# Editing an antibody against a Corynebacterium biotin/lipoyl attachment protein

Target, the biotin/lipoyl attachment protein (possibly a single domain of it): MKICAPFAGIVRYHVAPGQMVATGDVLATVEAVKLEAPVAAPGPGTIGKLGTDDFADVVGGDELLTLEAGEERP

Starting antibody Fv, numbered sequentially along each chain: VH: QVQLQQPGSELVRPGASVKLSCKASGYTNIPFDVHWVKQRPGQGLEWIGNIYTYNGDTNYNEKFKRKATLTVDTSSNTAYMELSSLTSEDSAVYFCTVLRQFYWGQGTSVTVSS VL: DVVMTQTPLSLPVSLGDQASISCRSSQSLLNSNGNTLLHWYLQKPGQSPKLLIYKVSHQFSGVPDRFSGSGSGTDFTLKISRVEAEDLGVYFCSQSNSTSSTFGGGTKLEIK

Predicted complex (target, then binder):
């Protein structure tokens, strides 16, 4: 599934491709002038590709990364 | 937003070791990458090293390779730094910092005293 | 290793003055992705560093508008348009790359 930016800002990734994550794990943070939002995993899975580079500019709706549904990390 | 909890102070004897803790809260997991920074009284900031929390991989400043050992316990959301063979030169405040060094703990003041 | 040099070491000001702090690196901070990971922090006595500006010129959330950053390559500047009492302390620049970080030596902003 695609995980998208909630608004325009600068993305910082908290995960690497191939990393296993659990529901609620923070995958990235998007930083705007007066707003910082963590982007959390909606369910368990494995990180696919990152949609852009670390510290890149994004706009709302931009793909940040893919999450392939799967088992939770032990 | 993430919060980092560090003990306020540690008093230790020369030649001993100390293990400093950095507990993350405000997220369900400890952040991806934890960095440690030393500050001696009235001095600047020195980067010690980092640990990647998902696999335990570390990078160290060469000055600290034989002084510091970084570990993490993901089950308790706690990162650790052990300082060995303490001397007075190790008396300092030690910070942990996360999320590309955007968030810092309040630091642990280590005093090495005979 | 990247060496970060700040000038001046001490900057005495009057409240309401404009202040300018320089940070220079021993090598270009422009990485292969086109990013320059140069950050500015304020450390007040007895406190941890607090982020002010990241990626040269981006103001962190909650930081007053009077703080601005500029520069490129090896030369970077932090400006405070009107110094207030809460701005006093030691300012640090930093750089980071995938395997290390380094800090400038600090600039103490203090009252004349």

All structures and binding effects here are computed, so treat them as plausible estimates rather than measurements.

## 1. Heavy-chain F32L

In our computational screen, heavy-chain F32L is predicted to strengthen binding. Leu32, in CDR-H1, rests against target His14 and Val15, as Phe32 did. The larger change is in CDR-H3, where heavy-chain Gln101 gains hydrogen bonds to target Arg12, His14 and the Tyr13 backbone, while heavy-chain Leu99 and Tyr103 lose contacts. The smaller side chain may let that loop settle differently. This mutant becomes the parent, the design on which further edits are made.

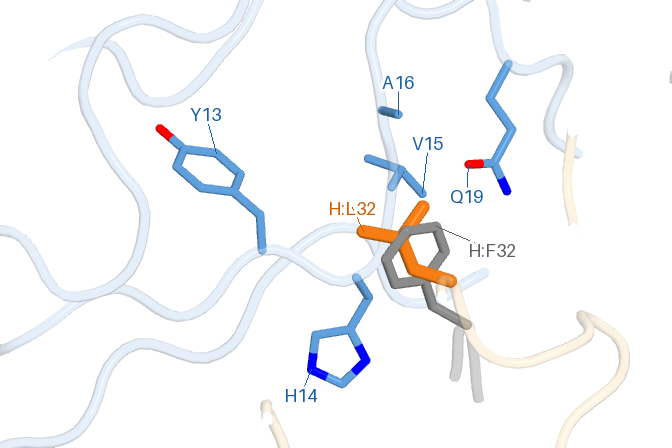
Heavy-chain F32L near target His14 and Val15, with the old side chain gray, the new one orange and target residues blue. These views use one predicted model apiece and draw its polar contacts as dashes; only those that persist from model to model count as bonds in the text.

## 2. Heavy-chain R100K; light-chain F60K and S96L

Heavy-chain R100K and light-chain F60K and S96L modify the parent, and its predicted affinity rises. Heavy-chain Lys100 keeps the salt bridge to target Asp54 and the backbone hydrogen bond to Arg12, and also leans on Phe55. In CDR-L2, Phe60 merely lay against target Glu31, whereas Lys60 forms salt bridges with Glu31 and Glu36, despite the like charge of Arg12 nearby. Light-chain Leu96 makes no lasting contact.

Pairing a lysine with those glutamates is a plausible source of the gain, though no edit is tested alone. All three carry forward.

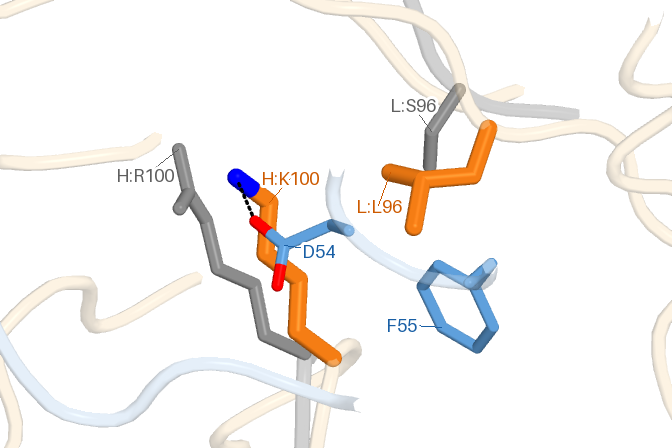
Heavy-chain R100K and light-chain S96L, shown with target Asp54 and Phe55.

## 3. Heavy-chain L32N and Y54W; light-chain N33T and Y54W

Heavy-chain L32N and Y54W with light-chain N33T and Y54W likely make a poorer binder than the parent, by prediction. Heavy-chain Asn32 hydrogen-bonds to the target His14 backbone but leaves Val15 and Ala16, and light-chain Thr33 lacks asparagine's hydrogen bond to target Asp53. Both tryptophans add contacts, the heavy-chain one with target Ala16 and Gln19 and the light-chain one with Arg12.

Meanwhile, heavy-chain Phe102 comes off target Phe55, and light-chain Asn35 and Lys55 lose links to target Asp54 and Asp57. The added surface apparently does not repay these losses.

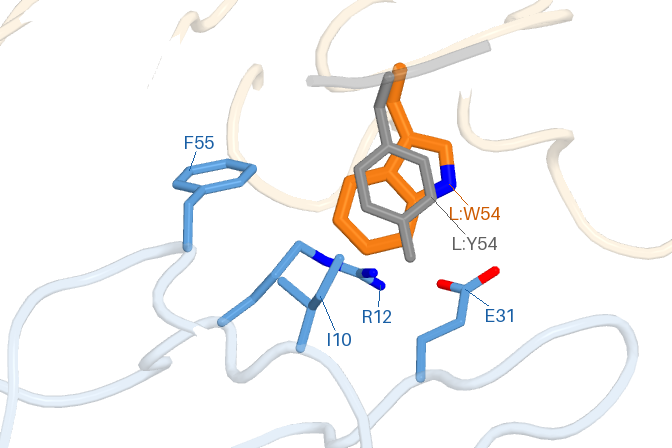
Light-chain Y54W among target Ile10, Arg12, Glu31 and Phe55.

## 4. Heavy-chain N29Y; light-chain L37D, Y54N and K55R

Benchmarked against the parent, the mutant with heavy-chain N29Y and light-chain L37D, Y54N and K55R ranks far lower for predicted binding. It cannot be placed reliably on the target, so only the old contacts guide us.

Heavy-chain Asn29 hydrogen-bonded to target Asp25, and light-chain Lys55 to the Phe55 backbone, with a salt bridge to Asp57. Light-chain Leu37 and the framework residue Tyr54 both covered target Phe55. Putting polar groups around that greasy ring could be costly, but the edits cannot be separated.

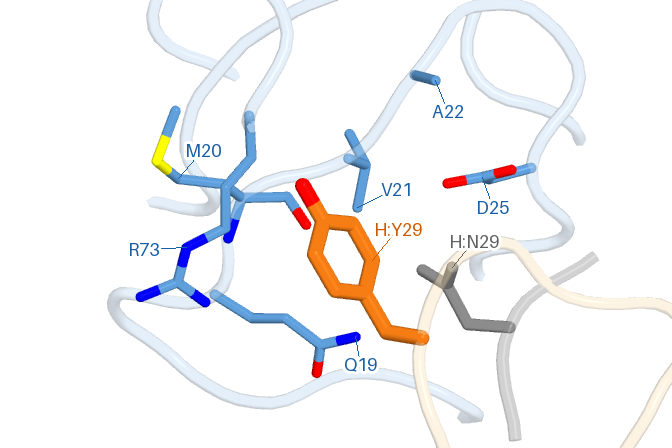
Heavy-chain N29Y near target Gln19, Val21 and Asp25.

## 5. Light-chain H58N

The light-chain H58N mutant is built from the parent and is predicted to bind about equally well. Asn58, in CDR-L2, touches target Ile10 as histidine did, so the ring seems dispensable. Heavy-chain Tyr27 and Lys100 pick up contacts with target His14 and Asp54, to no clear benefit. The parent is unchanged.

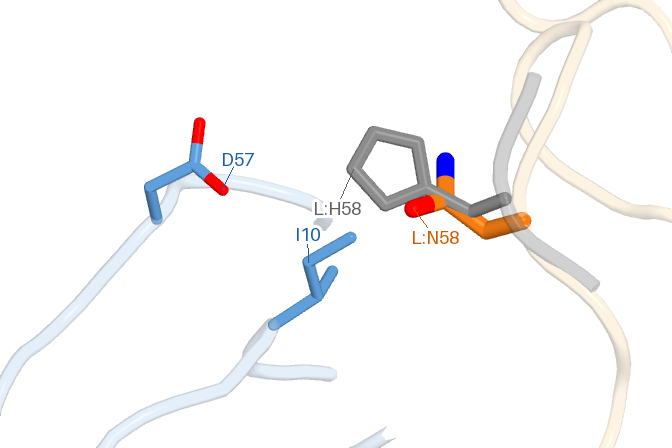
Light-chain H58N beside target Ile10 and Asp57.

## 6. Heavy-chain Y54F, Q101L and F102Q; light-chain L37R

Introducing heavy-chain Y54F, Q101L and F102Q with light-chain L37R is expected to lower binding sharply. Heavy-chain Leu101 has no polar side chain to replace glutamine's hydrogen bonds, and Gln102 trades packing against target Arg12 and Phe55 for a hydrogen bond to Arg12. Light-chain Arg37 also leaves Phe55, pairing with target Asp53 instead.

Heavy-chain Phe54 reaches target Ala16 and Gln19, but Lys100 loses its bonds to target Arg12 and Asp54. The weakened hold of CDR-H3 probably outweighs the new contacts.

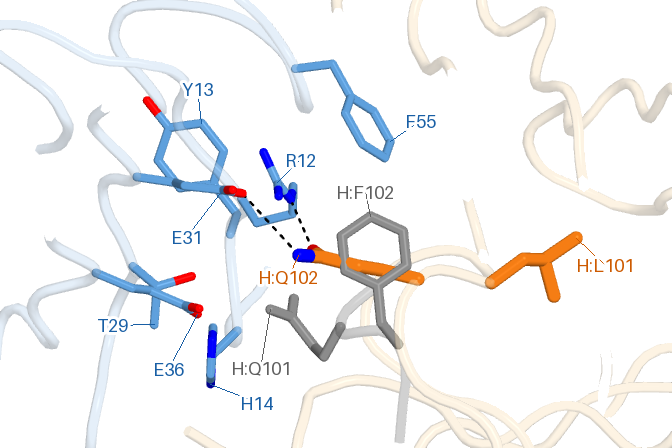
Heavy-chain F102Q and Q101L near target Arg12, Tyr13, His14 and Phe55.

## 7. Heavy-chain T28R, K100R and Q101D; light-chain Y54I

Our screen predicts that heavy-chain T28R, K100R and Q101D with light-chain Y54I weaken binding. Heavy-chain Arg28 hydrogen-bonds to the backbone of target Thr23 and Gly24, going beyond threonine's faint contacts. Asp101 forms a salt bridge with target Arg12 but drops the Tyr13 backbone bond, and Arg100 holds Asp54 but leaves Phe55.

Light-chain Ile54 only grazes target Glu31, where tyrosine spanned Ile10, Glu31 and Phe55. Losing that broad aromatic face may cost more than the new polar bonds return.

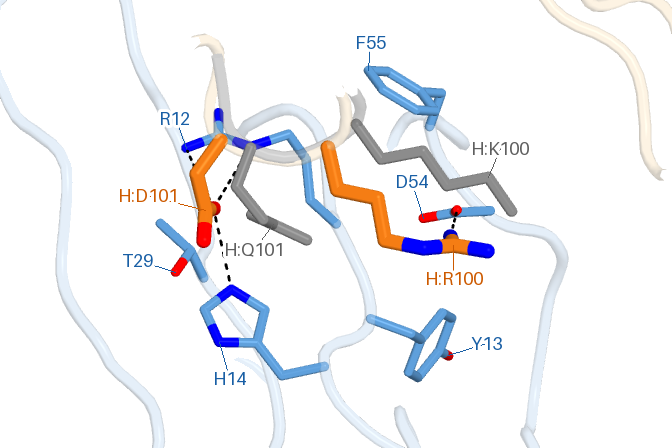
Heavy-chain Q101D and K100R near target Arg12, His14, Asp54 and Phe55.

## 8. Heavy-chain N29S and F102I; light-chain N33D and Y54I

With heavy-chain N29S and F102I and light-chain N33D and Y54I, computed affinity falls steeply. Heavy-chain Ser29 still hydrogen-bonds to target Asp25, and Ile102 still meets Arg12 and Phe55. However, light-chain Asp33, in CDR-L1, replaces a hydrogen bond to target Asp53 with a like charge, and Ile54 retains only Phe55.

Heavy-chain Lys100 and Gln101 also lose their bonds to target Arg12. Repulsion and thinner packing are reasonable suspects, though neither is isolated.

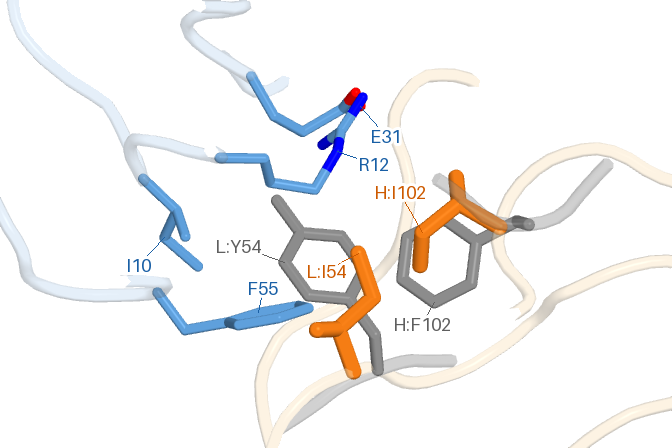
Light-chain Y54I and heavy-chain F102I with target Ile10, Arg12, Glu31 and Phe55.

## 9. Heavy-chain N55D and K100R; light-chain T99S

Heavy-chain N55D and K100R with light-chain T99S give a mutant predicted to be on par with the parent. Heavy-chain position 55 and light-chain position 99 have no stable target contact before or after. Heavy-chain Arg100 loses its contacts with target Arg12 and Phe55 but keeps the Asp54 salt bridge, suggesting that either positive side chain serves. The edits are not kept.

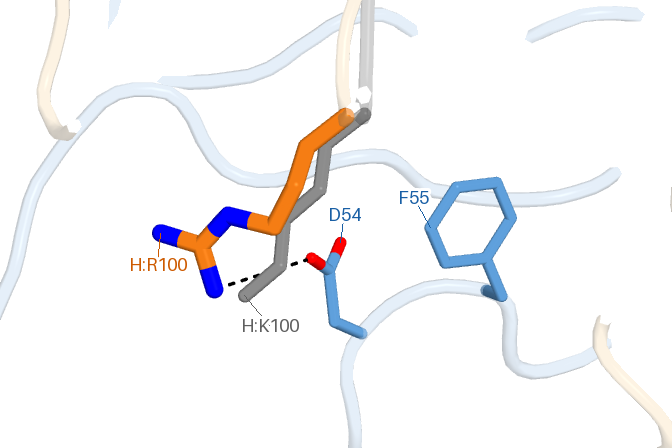
Heavy-chain K100R beside target Asp54 and Phe55.

## 10. Light-chain N35L

Set against the parent, light-chain N35L ranks about equally for modelled binding. This CDR-L1 residue gives up a hydrogen bond to the target Asp54 backbone and instead nestles against Phe55, while heavy-chain Tyr27 gains a bond to target His14. The exchange appears even, and the parent stays.

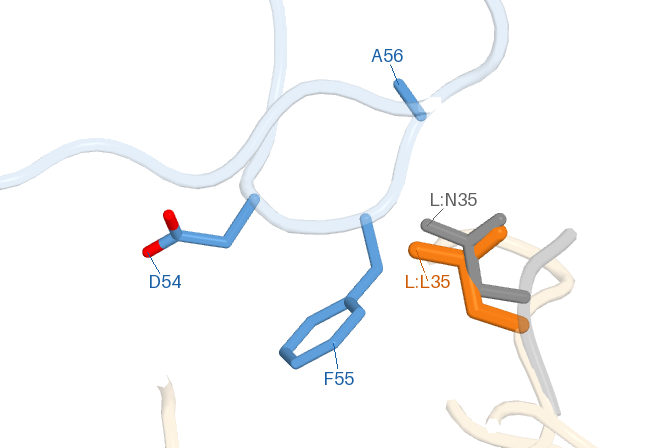
Light-chain N35L next to target Asp54, Phe55 and Ala56.

## 11. Heavy-chain L32F and F102L; light-chain N35L

The mutant combining heavy-chain L32F and F102L with light-chain N35L is computed to be neither clearly stronger nor weaker than the parent. Heavy-chain Phe32 covers the same target patch as leucine and adds a backbone hydrogen bond with His14. Leu102 preserves the packing on target Arg12 and Phe55, while light-chain Leu35 only brushes Asp54 and Phe55.

Heavy-chain Gln101 loses its bonds to target Arg12 and Tyr13, mirroring the first mutant, and Lys100 loses its Arg12 bond. New contacts from heavy-chain Tyr27, Asn29 and Leu99 may compensate. The parent is retained.

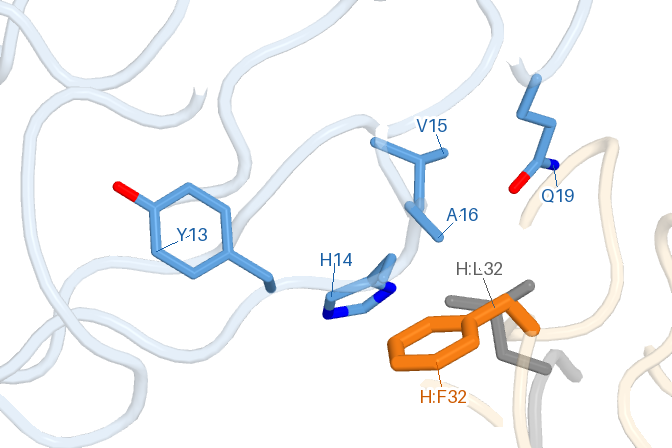
Heavy-chain L32F near target His14, Val15 and Ala16.

## 12. Heavy-chain D33E; light-chain H58N, N97G and S98D

Introducing heavy-chain D33E with light-chain H58N, N97G and S98D is predicted to raise binding. Light-chain Asn58 again touches target Ile10, an edit that made little difference alone. Heavy-chain Glu33 and the CDR-L3 residues Gly97 and Asp98 make no persistent target contact, nor did their predecessors. The contacts do not explain this gain. The mutant becomes the new parent.

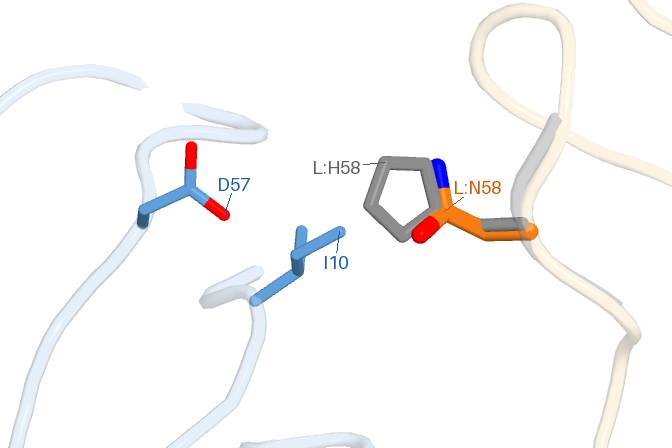
Light-chain H58N shown with target Ile10 and Asp57.

## 13. Heavy-chain T28K, K100E and F102D

In the screen, heavy-chain T28K, K100E and F102D are predicted to weaken binding greatly, and no trustworthy complex emerges. In the parent, Thr28 hydrogen-bonds to target Asp25, Lys100 pairs with Asp54 and Phe102 lies against Arg12 and Phe55. Glu100 would face a like charge, and Asp102 would put a carboxylate against an aromatic ring. Either could disrupt the fit.

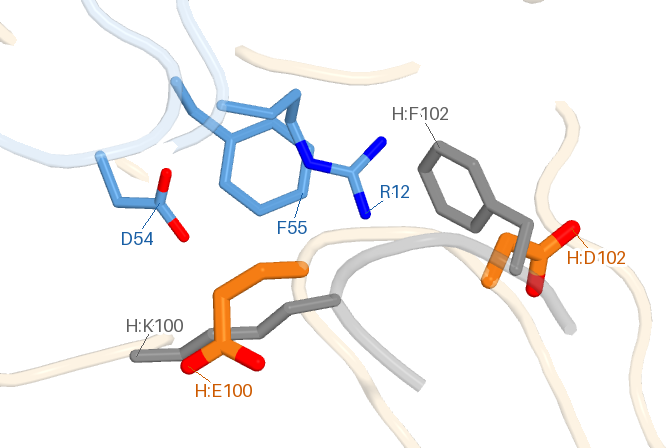
Heavy-chain K100E and F102D near target Arg12, Asp54 and Phe55.

## 14. Heavy-chain Q101L; light-chain N33K, K55Y and K60Y

After heavy-chain Q101L and light-chain N33K, K55Y and K60Y, expected affinity drops far below the parent's. Again the binding geometry is too uncertain to read. The tyrosines remove the charges that paired with target Asp57, Glu31 and Glu36, and heavy-chain Leu101 removes glutamine's hydrogen-bonding group. Light-chain Lys33 might suit nearby target Asp53, but any benefit is hidden.

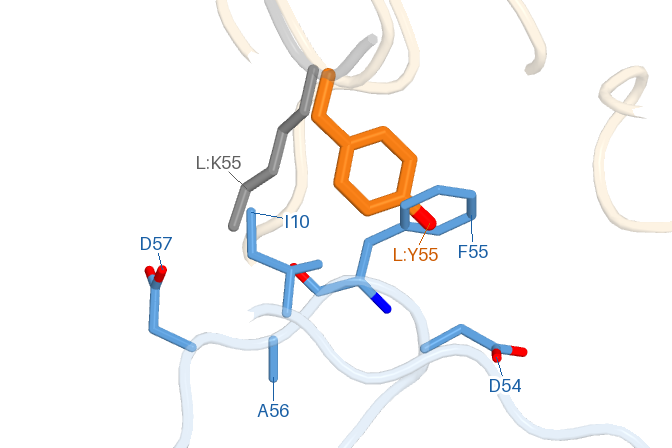
Light-chain K55Y, laid onto the parent's pose, near target Phe55 and Asp57.

## 15. Heavy-chain F102Q

Heavy-chain F102Q alone is predicted to make a much poorer binder than the parent. Gln102 hydrogen-bonds to target Arg12 but no longer packs against it or Phe55. Neighboring Gln101 loses its bonds to target Arg12, Tyr13 and His14, and new contacts from heavy-chain Tyr54, Leu99 and Tyr103 do not make up the deficit. Since leucine was tolerated in mutant 11, nonpolar bulk seems to matter here more than aromaticity.

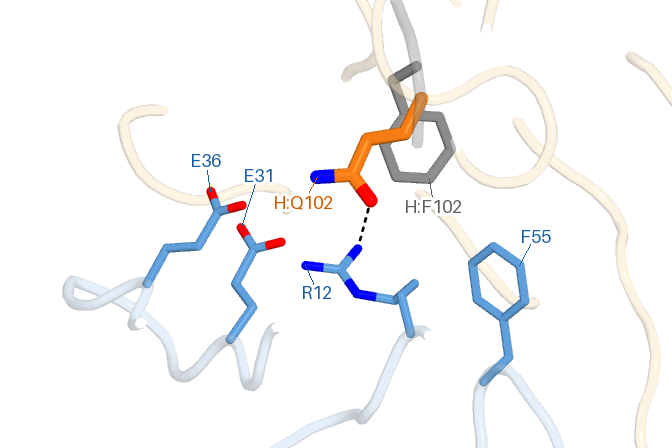
Heavy-chain F102Q among target Arg12, Glu31, Glu36 and Phe55.

## The best design and what the target wants

Mutant 12 is the best overall, with a confidently modelled interface and far stronger predicted binding than the start. It carries heavy-chain F32L, D33E and R100K, and light-chain H58N, F60K, S96L, N97G and S98D.

Final sequence: VH: QVQLQQPGSELVRPGASVKLSCKASGYTNIPLEVHWVKQRPGQGLEWIGNIYTYNGDTNYNEKFKRKATLTVDTSSNTAYMELSSLTSEDSAVYFCTVLKQFYWGQGTSVTVSS VL: DVVMTQTPLSLPVSLGDQASISCRSSQSLLNSNGNTLLHWYLQKPGQSPKLLIYKVSNQKSGVPDRFSGSGSGTDFTLKISRVEAEDLGVYFCSQLGDTSSTFGGGTKLEIK

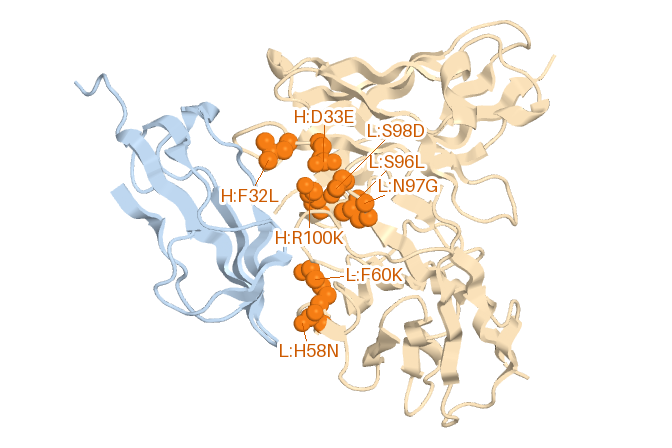
The final complex, with the target pale blue, the binder pale orange and side chains that differ from the start as orange spheres.

The predictions favor nonpolar cover for target Phe55, from heavy-chain Phe102 and light-chain Leu37 and Tyr54. They also favor positive partners for the target's acids: lysine or arginine at heavy-chain 100 for Asp54, light-chain Lys55 for Asp57, and light-chain Lys60 for Glu31 and Glu36. Along target residues 12 to 16, they favor hydrogen bonding from heavy-chain Gln101 and hydrophobic contact from Leu32. Light-chain positions 35 and 58 tolerate some variation.

The clearest edit to avoid is swapping heavy-chain Phe102 for a polar residue such as glutamine. On evidence from combined edits only, the predictions also disfavor replacing light-chain Tyr54, charging light-chain position 37, putting leucine at heavy-chain 101, removing the CDR-L2 lysines, and placing acids opposite target Asp53 or Asp54.